Interviewer: The target is the bleomycin resistance protein from Actinomycetota.

Target sequence: MTETIPILPSADLDVTARFWERFGFTTRGRWDEYLVLRHEDLAIELHFWLDATVDRWTNDVACYVRFPDPEAARACHAQWSRAEVPEPAVLSSPRDEPWGATEFHVIDLHGNLVRVGGFPAA

Starting minibinder: SLIEEYVREMLEKKDEELDSYDLFYVSRAMRRVFEKEPEKIKEFYEKAKSGNVKFIIEKLAER

Predicted starting complex, target first:
């Protein structure tokens, strides 16, 4: 199966790895300027490149993780909400949208926006 | 500009009217305004009704 994998900036790859480990991600690869994280159970993969200039308040890199249905997105949130999220990072509450989706988001320590959602069957 | 009009609308909102998503986007919008018109930093700081937005303006001004 073909995949599209986001590559997000990080000012400190070890900090980034420790942050995402809170949600069950594990390091699949770590190099001087590159990091590969995977959540095996949810089949989510995120890559990071070292960018010492990234600023959490102005970084506008985003990606979307789409689950097959709203219940799967809520289950992801329930799992991730058990972790303590360090300020200024964010794990938002889930919201039901008017079009039937359930969505939430994570903003990591370097300002990357990872949106998560699940849409009802067509 | 439409970006500045969006920012000015958000400056009128209190903390309880702005979630983390709102704060994310208004931060990036303010950065774009300040890049062109840095003199608006003080004006927007004084006008902001949200403590979280004031904090963000402080962070943008440190740059």
């Amino acid at each position: 199966m073909t995949e599209t994998i986001p590559i997000l900036p990080s000012a400190d790859l070890d900090v980034t790895a420790r942050f995402w480990e809170r949600f069950g991600f594990t390091t699949r690869g770590r190099w001087d300027e590159y990091l590969v994280l995977r959540h095996e159970d949810l089949a989510i993969e995120l890559h990071f490149w070292l960018d010492a200039t990234v600023d959490r308040w102005t970084n506008d890199v985003a990606c979307y993780v789409r689950f097959p249905d709203p219940e799967a997105a809520r289950a992801c949130h329930a799992q991730w909400s058990r972790a303590e999220v360090p300020e200024p990072a964010v794990l938002s509450s889930p919201r039901d949208e008017p079009w039937g989706a359930t969505e939430f988001h994570v903003i990591d320590l370097h300002g990357n926006l990872v949106r998560v959602g699940g849409f009802p069957a067509a | 500009s439409l970006i500045e009009e969006y920012v000015r609308e958000m400056l009128e909102k209190k903390d309880e009217e702005l979630d983390s998503y709102d704060l994310f986007y208004v931060s990036r919008a303010m950065r774009r305004v300040f890049e062109k018109e840095p003199e608006k930093i003080k004006e927007f700081y004084e006008k902001a009704k949200s403590g979280n937005v004031k904090f963000i303006i402080e962070k943008l001004a440190e740059r």

Designer: All structures and outcomes here are a model's predictions, plausible but not confirmed by measurement.

Interviewer: With the starting binder as the reference, what does S20I/L60R do?

Designer: It ranks worse. The binder's Ser20 rests against target Val90 and hydrogen-bonds to His105, while its Leu60 only grazes target Trp57 and Thr58. The variant cannot be placed reliably. Isoleucine's lack of a hydroxyl may matter, but this round cannot separate the edits.

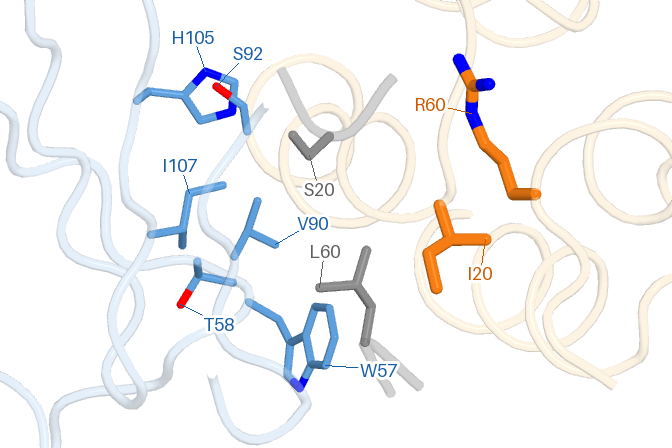
S20I/L60R laid onto the reference pose, with old side chains gray, new ones orange, and target residues, including Trp57, Val90 and His105, blue. Only one of the repeated predictions is pictured each time, with dashes for its possible hydrogen bonds; only those that persist from model to model count as bonds in the text.

Interviewer: What about F24W, in the binder's second helix?

Designer: It comes out far ahead in the prediction and becomes the reference. Phenylalanine lies against target Ile107 and Leu113. Tryptophan keeps both contacts, reaches Asp60 and hydrogen-bonds to the backbone of Gly111. Its larger ring probably fills the site better, and it brings an NH donor that phenylalanine lacks.

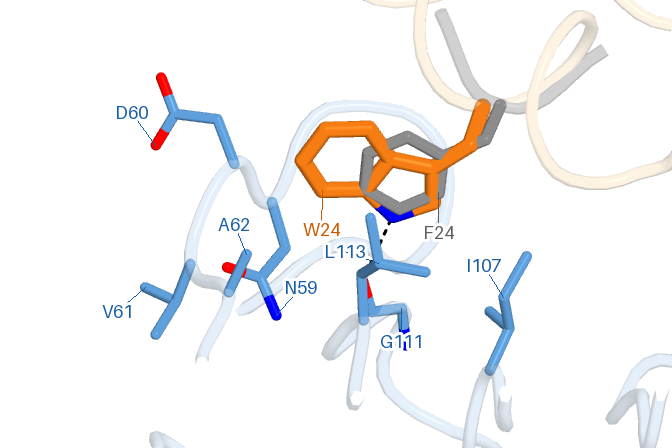
F24W beside target Asp60, Ile107, Gly111 and Leu113.

Interviewer: How does W24N/Y25W fare?

Designer: It ranks far worse, with no dependable pose. Asparagine is presumably too small and polar to cover target Ile107 and Leu113. The binder's Tyr25 only brushes Leu113 in the reference, and its replacement's share of the loss is unknown.

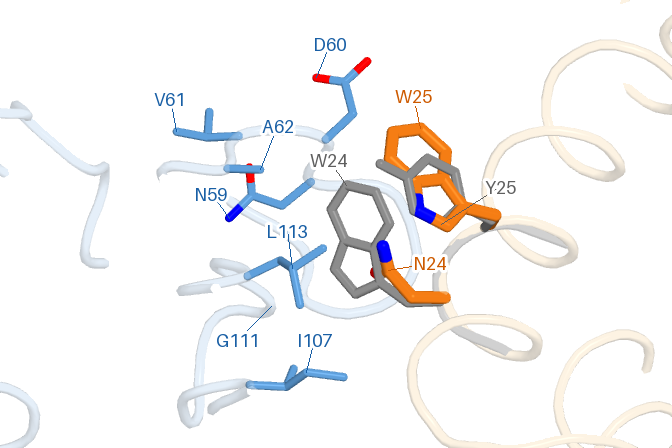
W24N/Y25W laid onto the reference pose, near target Ile107, Gly111 and Leu113.

Interviewer: And W24V alone?

Designer: It is predicted to bind far more weakly, and its placement is uncertain. Valine is hydrophobic but short, with no side-chain donor for target Gly111. Hydrophobicity alone seems insufficient, so the binder keeps Trp24.

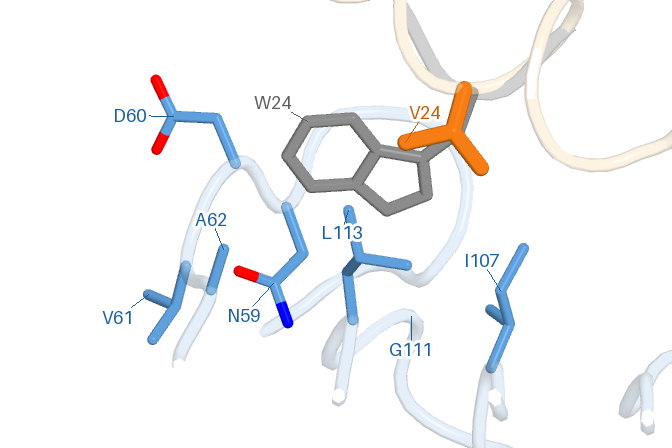
W24V with target Asp60, Ile107, Gly111 and Leu113.

Interviewer: What happens with D19E, in the loop before that helix?

Designer: It comes out behind in the prediction. The binder's Asp19 forms a salt bridge with target Arg95, whereas glutamate hardly meets that residue. The charge is unchanged, so the longer side chain may fit this loop position less well.

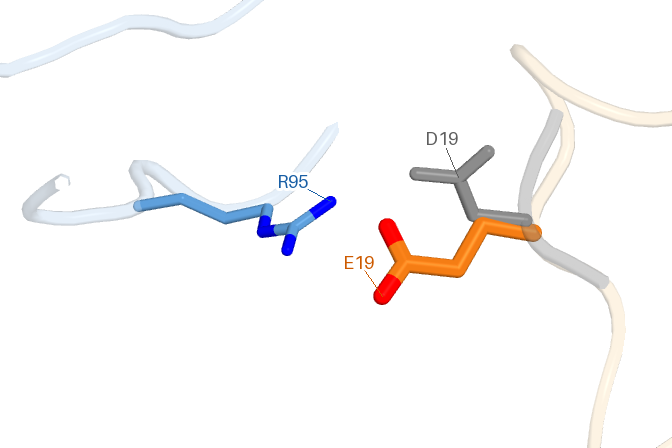
D19E next to target Arg95.

Interviewer: How about Y25F/F55N?

Designer: The pair is predicted to be tolerated, ranking about level, and the reference stays. Either ring at binder position 25 just skims target Leu113. In the fourth helix, asparagine gives up most of Phe55's contact with target Trp57, which suggests that contact is dispensable here.

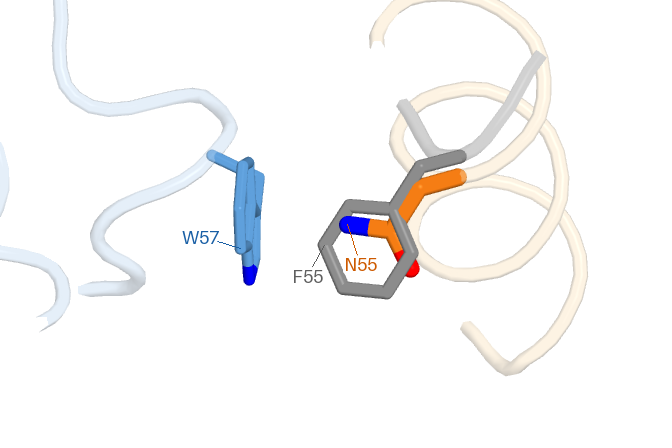
F55N beside target Trp57.

Interviewer: And its neighbour, I56M?

Designer: That ranks worse. Both side chains lean on target Trp57, and the binder's Trp24 even gains a contact with target Val61. The contacts don't explain the result.

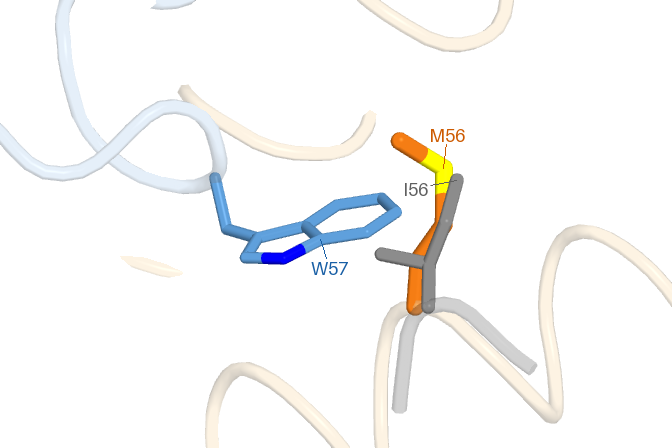
I56M beside target Trp57.

Interviewer: Back in the second helix, what does R28Y do?

Designer: It is predicted to impair binding severely. The binder's Arg28 hydrogen-bonds to the backbone of target Arg56, Trp57 and Asn59, and lies along Trp57, Thr58 and Asp60. The variant has no trustworthy pose. Arginine can donate to several carbonyls at once, a grip on this loop that tyrosine probably cannot reproduce.

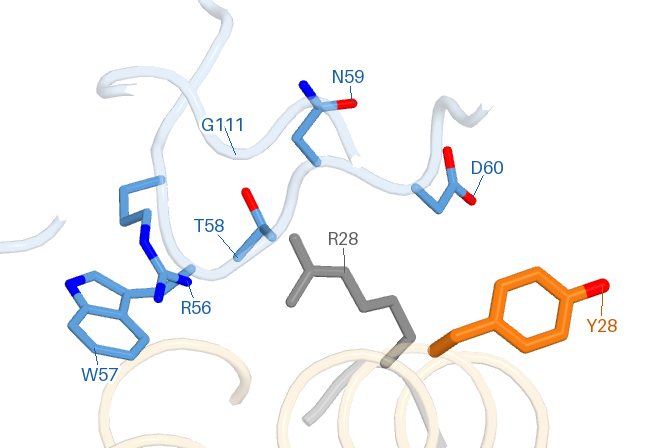
R28Y with the target loop from Arg56 to Asp60, and Gly111.

Interviewer: What does the round with S20V show?

Designer: The variant ranks far worse, and the model cannot settle on a placement. Valine swaps serine's hydroxyl for a branched, nonpolar shape, so it likely forfeits the hydrogen bond to target His105 and may crowd Val90.

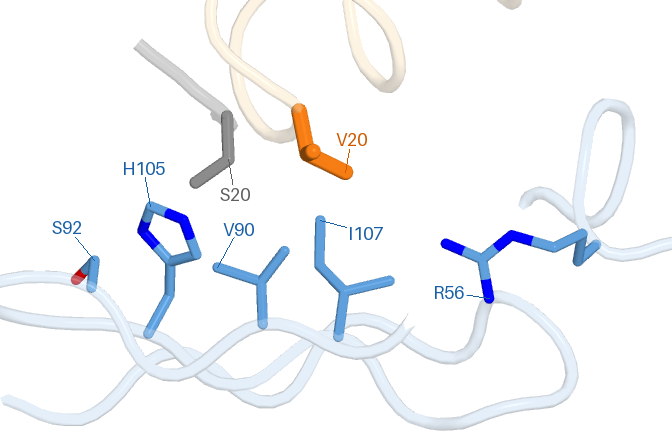
S20V near target Val90, Ser92 and His105.

Interviewer: And S27F?

Designer: It is predicted to be highly damaging. The binder's Ser27, in the second helix, hydrogen-bonds to the backbone of target Trp57. No reliable pose emerges with phenylalanine, whose ring cannot make that bond and may not fit so near the loop.

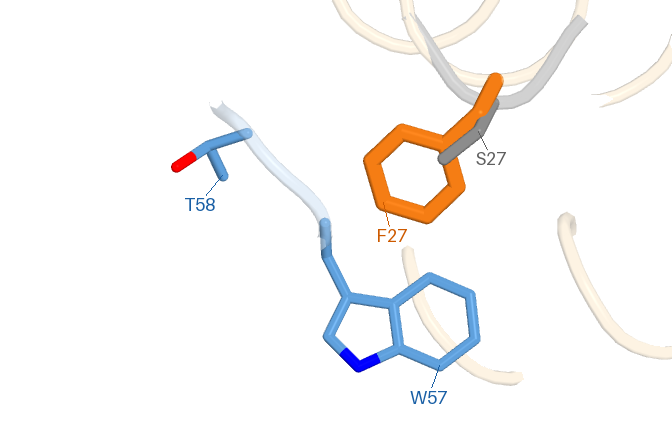
S27F beside target Trp57 and Thr58.

Interviewer: One helical turn along, what about R31A?

Designer: It ranks better and is carried into the reference. The binder's Arg31 rests on target Thr58. Alanine scarcely reaches it, and the binder's Arg63 picks up a contact there. Removing a long side chain may let its neighbours settle more comfortably.

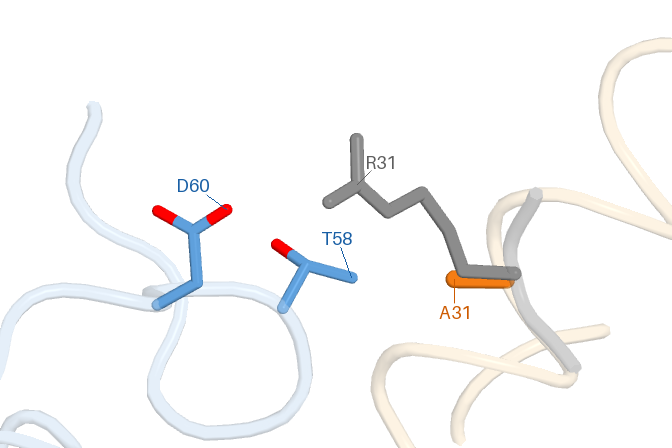
R31A near target Thr58 and Asp60.

Interviewer: How does I56M/R63H compare?

Designer: It is predicted to bind more weakly. At the binder's tail, Arg63 forms a salt bridge with target Asp55 and touches Thr58. Histidine, usually neutral, instead sits against Asp55 with a hydrogen bond. Methionine still meets target Trp57, but I56M already ranks worse alone, so histidine cannot be assigned the blame.

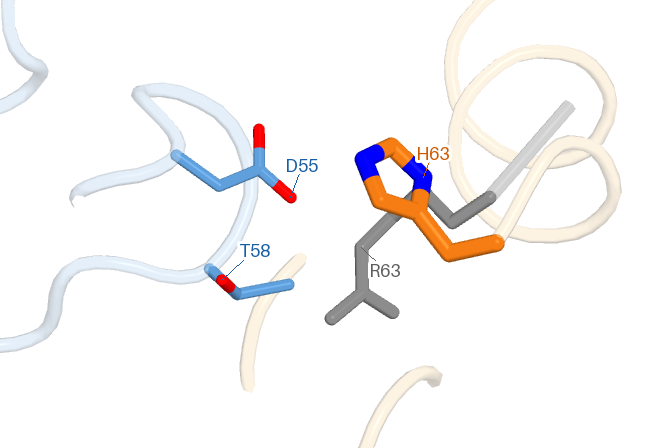
R63H with target Asp55 and Thr58.

Interviewer: And R63K by itself?

Designer: The ranking is essentially unchanged, so the reference keeps arginine. Lysine preserves the positive charge and the salt bridge to target Asp55. It loses the contact with Thr58, apparently at little cost.

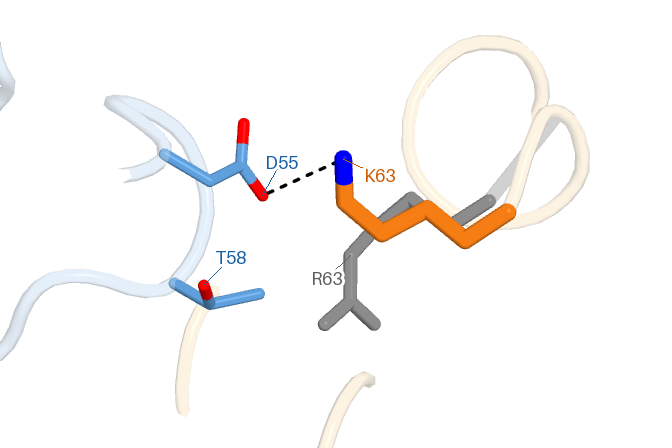
R63K with target Asp55 and Thr58.

Interviewer: What comes of S27V?

Designer: It falls far behind in the prediction. Valine touches target Trp57 but loses serine's hydrogen bond to its backbone, and the binder's Arg28 no longer nestles against that tryptophan. Together with S27F, this suggests the position needs a small hydrogen-bonding side chain.

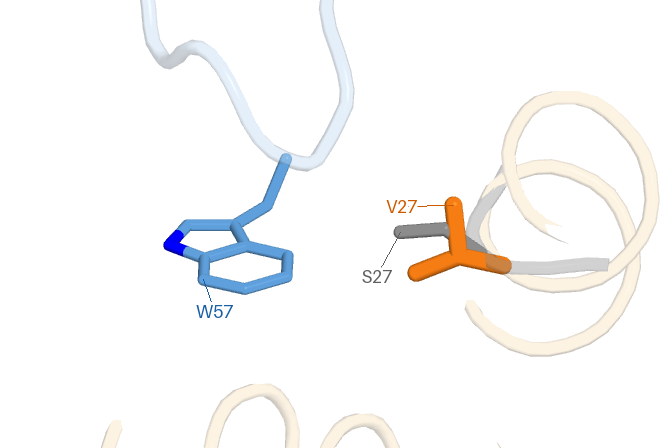
S27V beside target Trp57.

Interviewer: What about Y6F, in the first helix?

Designer: It ranks about the same and is not kept. Neither ring makes lasting contact with the target, so the hydroxyl probably matters little to the interface.

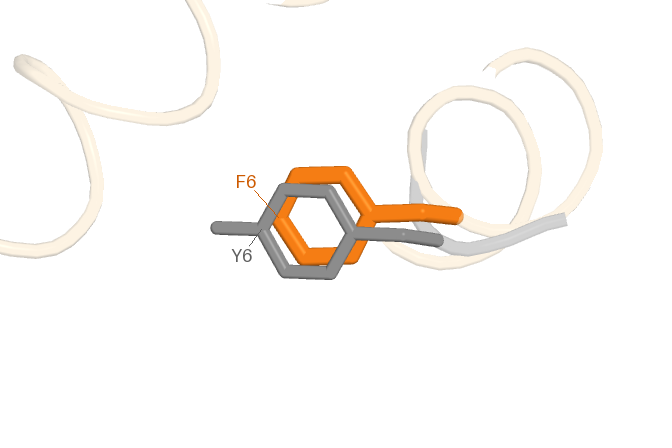
Y6F, with no target residue near enough to draw.

Interviewer: How does D19S/Y21L do?

Designer: It is predicted to improve binding and becomes the reference. Serine gives up the salt bridge to target Arg95. The binder's Tyr21 contacts target Leu113 and Arg115, with a hydrogen bond to Arg115 and a backbone one to His105. Leucine keeps only the Leu113 contact, while the binder's Tyr25 now hydrogen-bonds to Arg115. That handover may offset the losses, but neither edit can be credited alone.

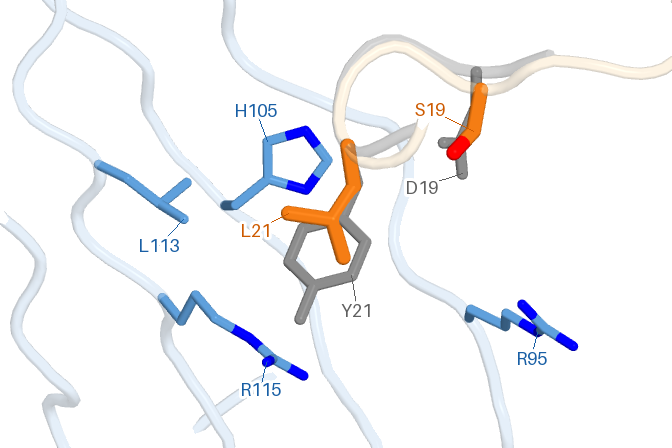
D19S/Y21L among target Arg95, His105, Leu113 and Arg115.

Interviewer: And S20Q?

Designer: It ranks far worse. Glutamine still meets target Val90 but loses the hydrogen bond to His105. Although polar, it is probably too long to take serine's place.

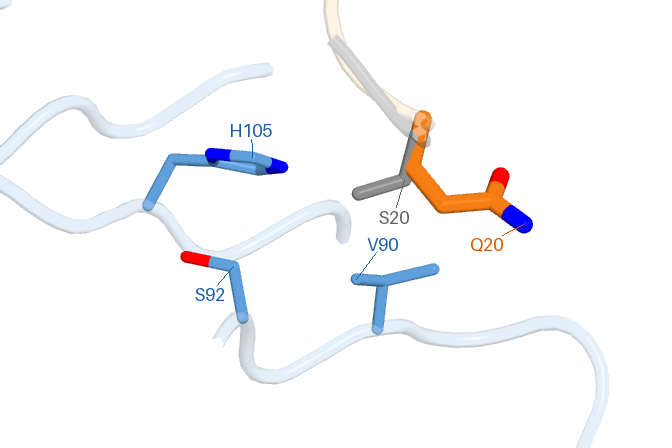
S20Q near target Val90, Ser92 and His105.

Interviewer: Which design ranks best overall?

Designer: The one carrying D19S/Y21L/F24W/R31A. It ranks far better than the start, and its interface is predicted with confidence.

Its sequence: SLIEEYVREMLEKKDEELSSLDLWYVSRAMARVFEKEPEKIKEFYEKAKSGNVKFIIEKLAER

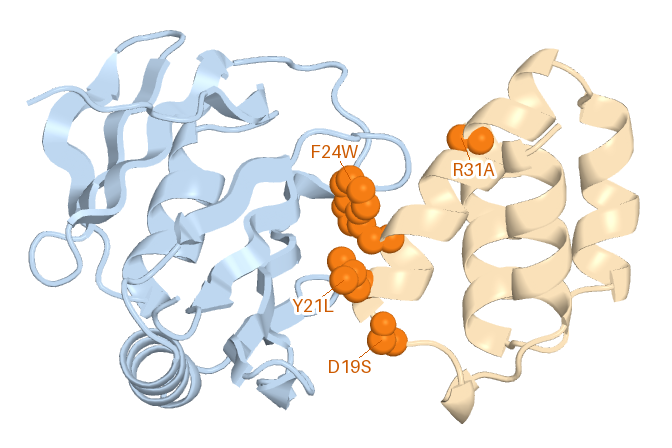
The final complex, with the target pale blue, the binder pale orange and the side chains changed by D19S/Y21L/F24W/R31A as orange spheres.

Interviewer: What does this target want from a binder?

Designer: The predictions favor a second helix that spans the target's strands and the loop around Trp57. Toward the strands, they favor tryptophan at binder position 24, covering target Ile107 and Leu113 while bonding to the Gly111 backbone, and serine at 20, bonding to target His105. Toward the loop, they favor the binder's Ser27 and Arg28, both holding the target's backbone.

Around that core, the binder's Leu21 meets target Leu113, its Tyr25 bonds to target Arg115, and its Arg32 pairs with target Asp60. Its Phe55, Ile56 and Lys59 gather at target Trp57, with isoleucine preferred over methionine at 56. Alanine is favored over arginine at 31, and either arginine or lysine serves at 63.

The predictions argue against shrinking the binder's Trp24, trading its Arg28 for tyrosine, or putting larger side chains in place of its Ser20 and Ser27.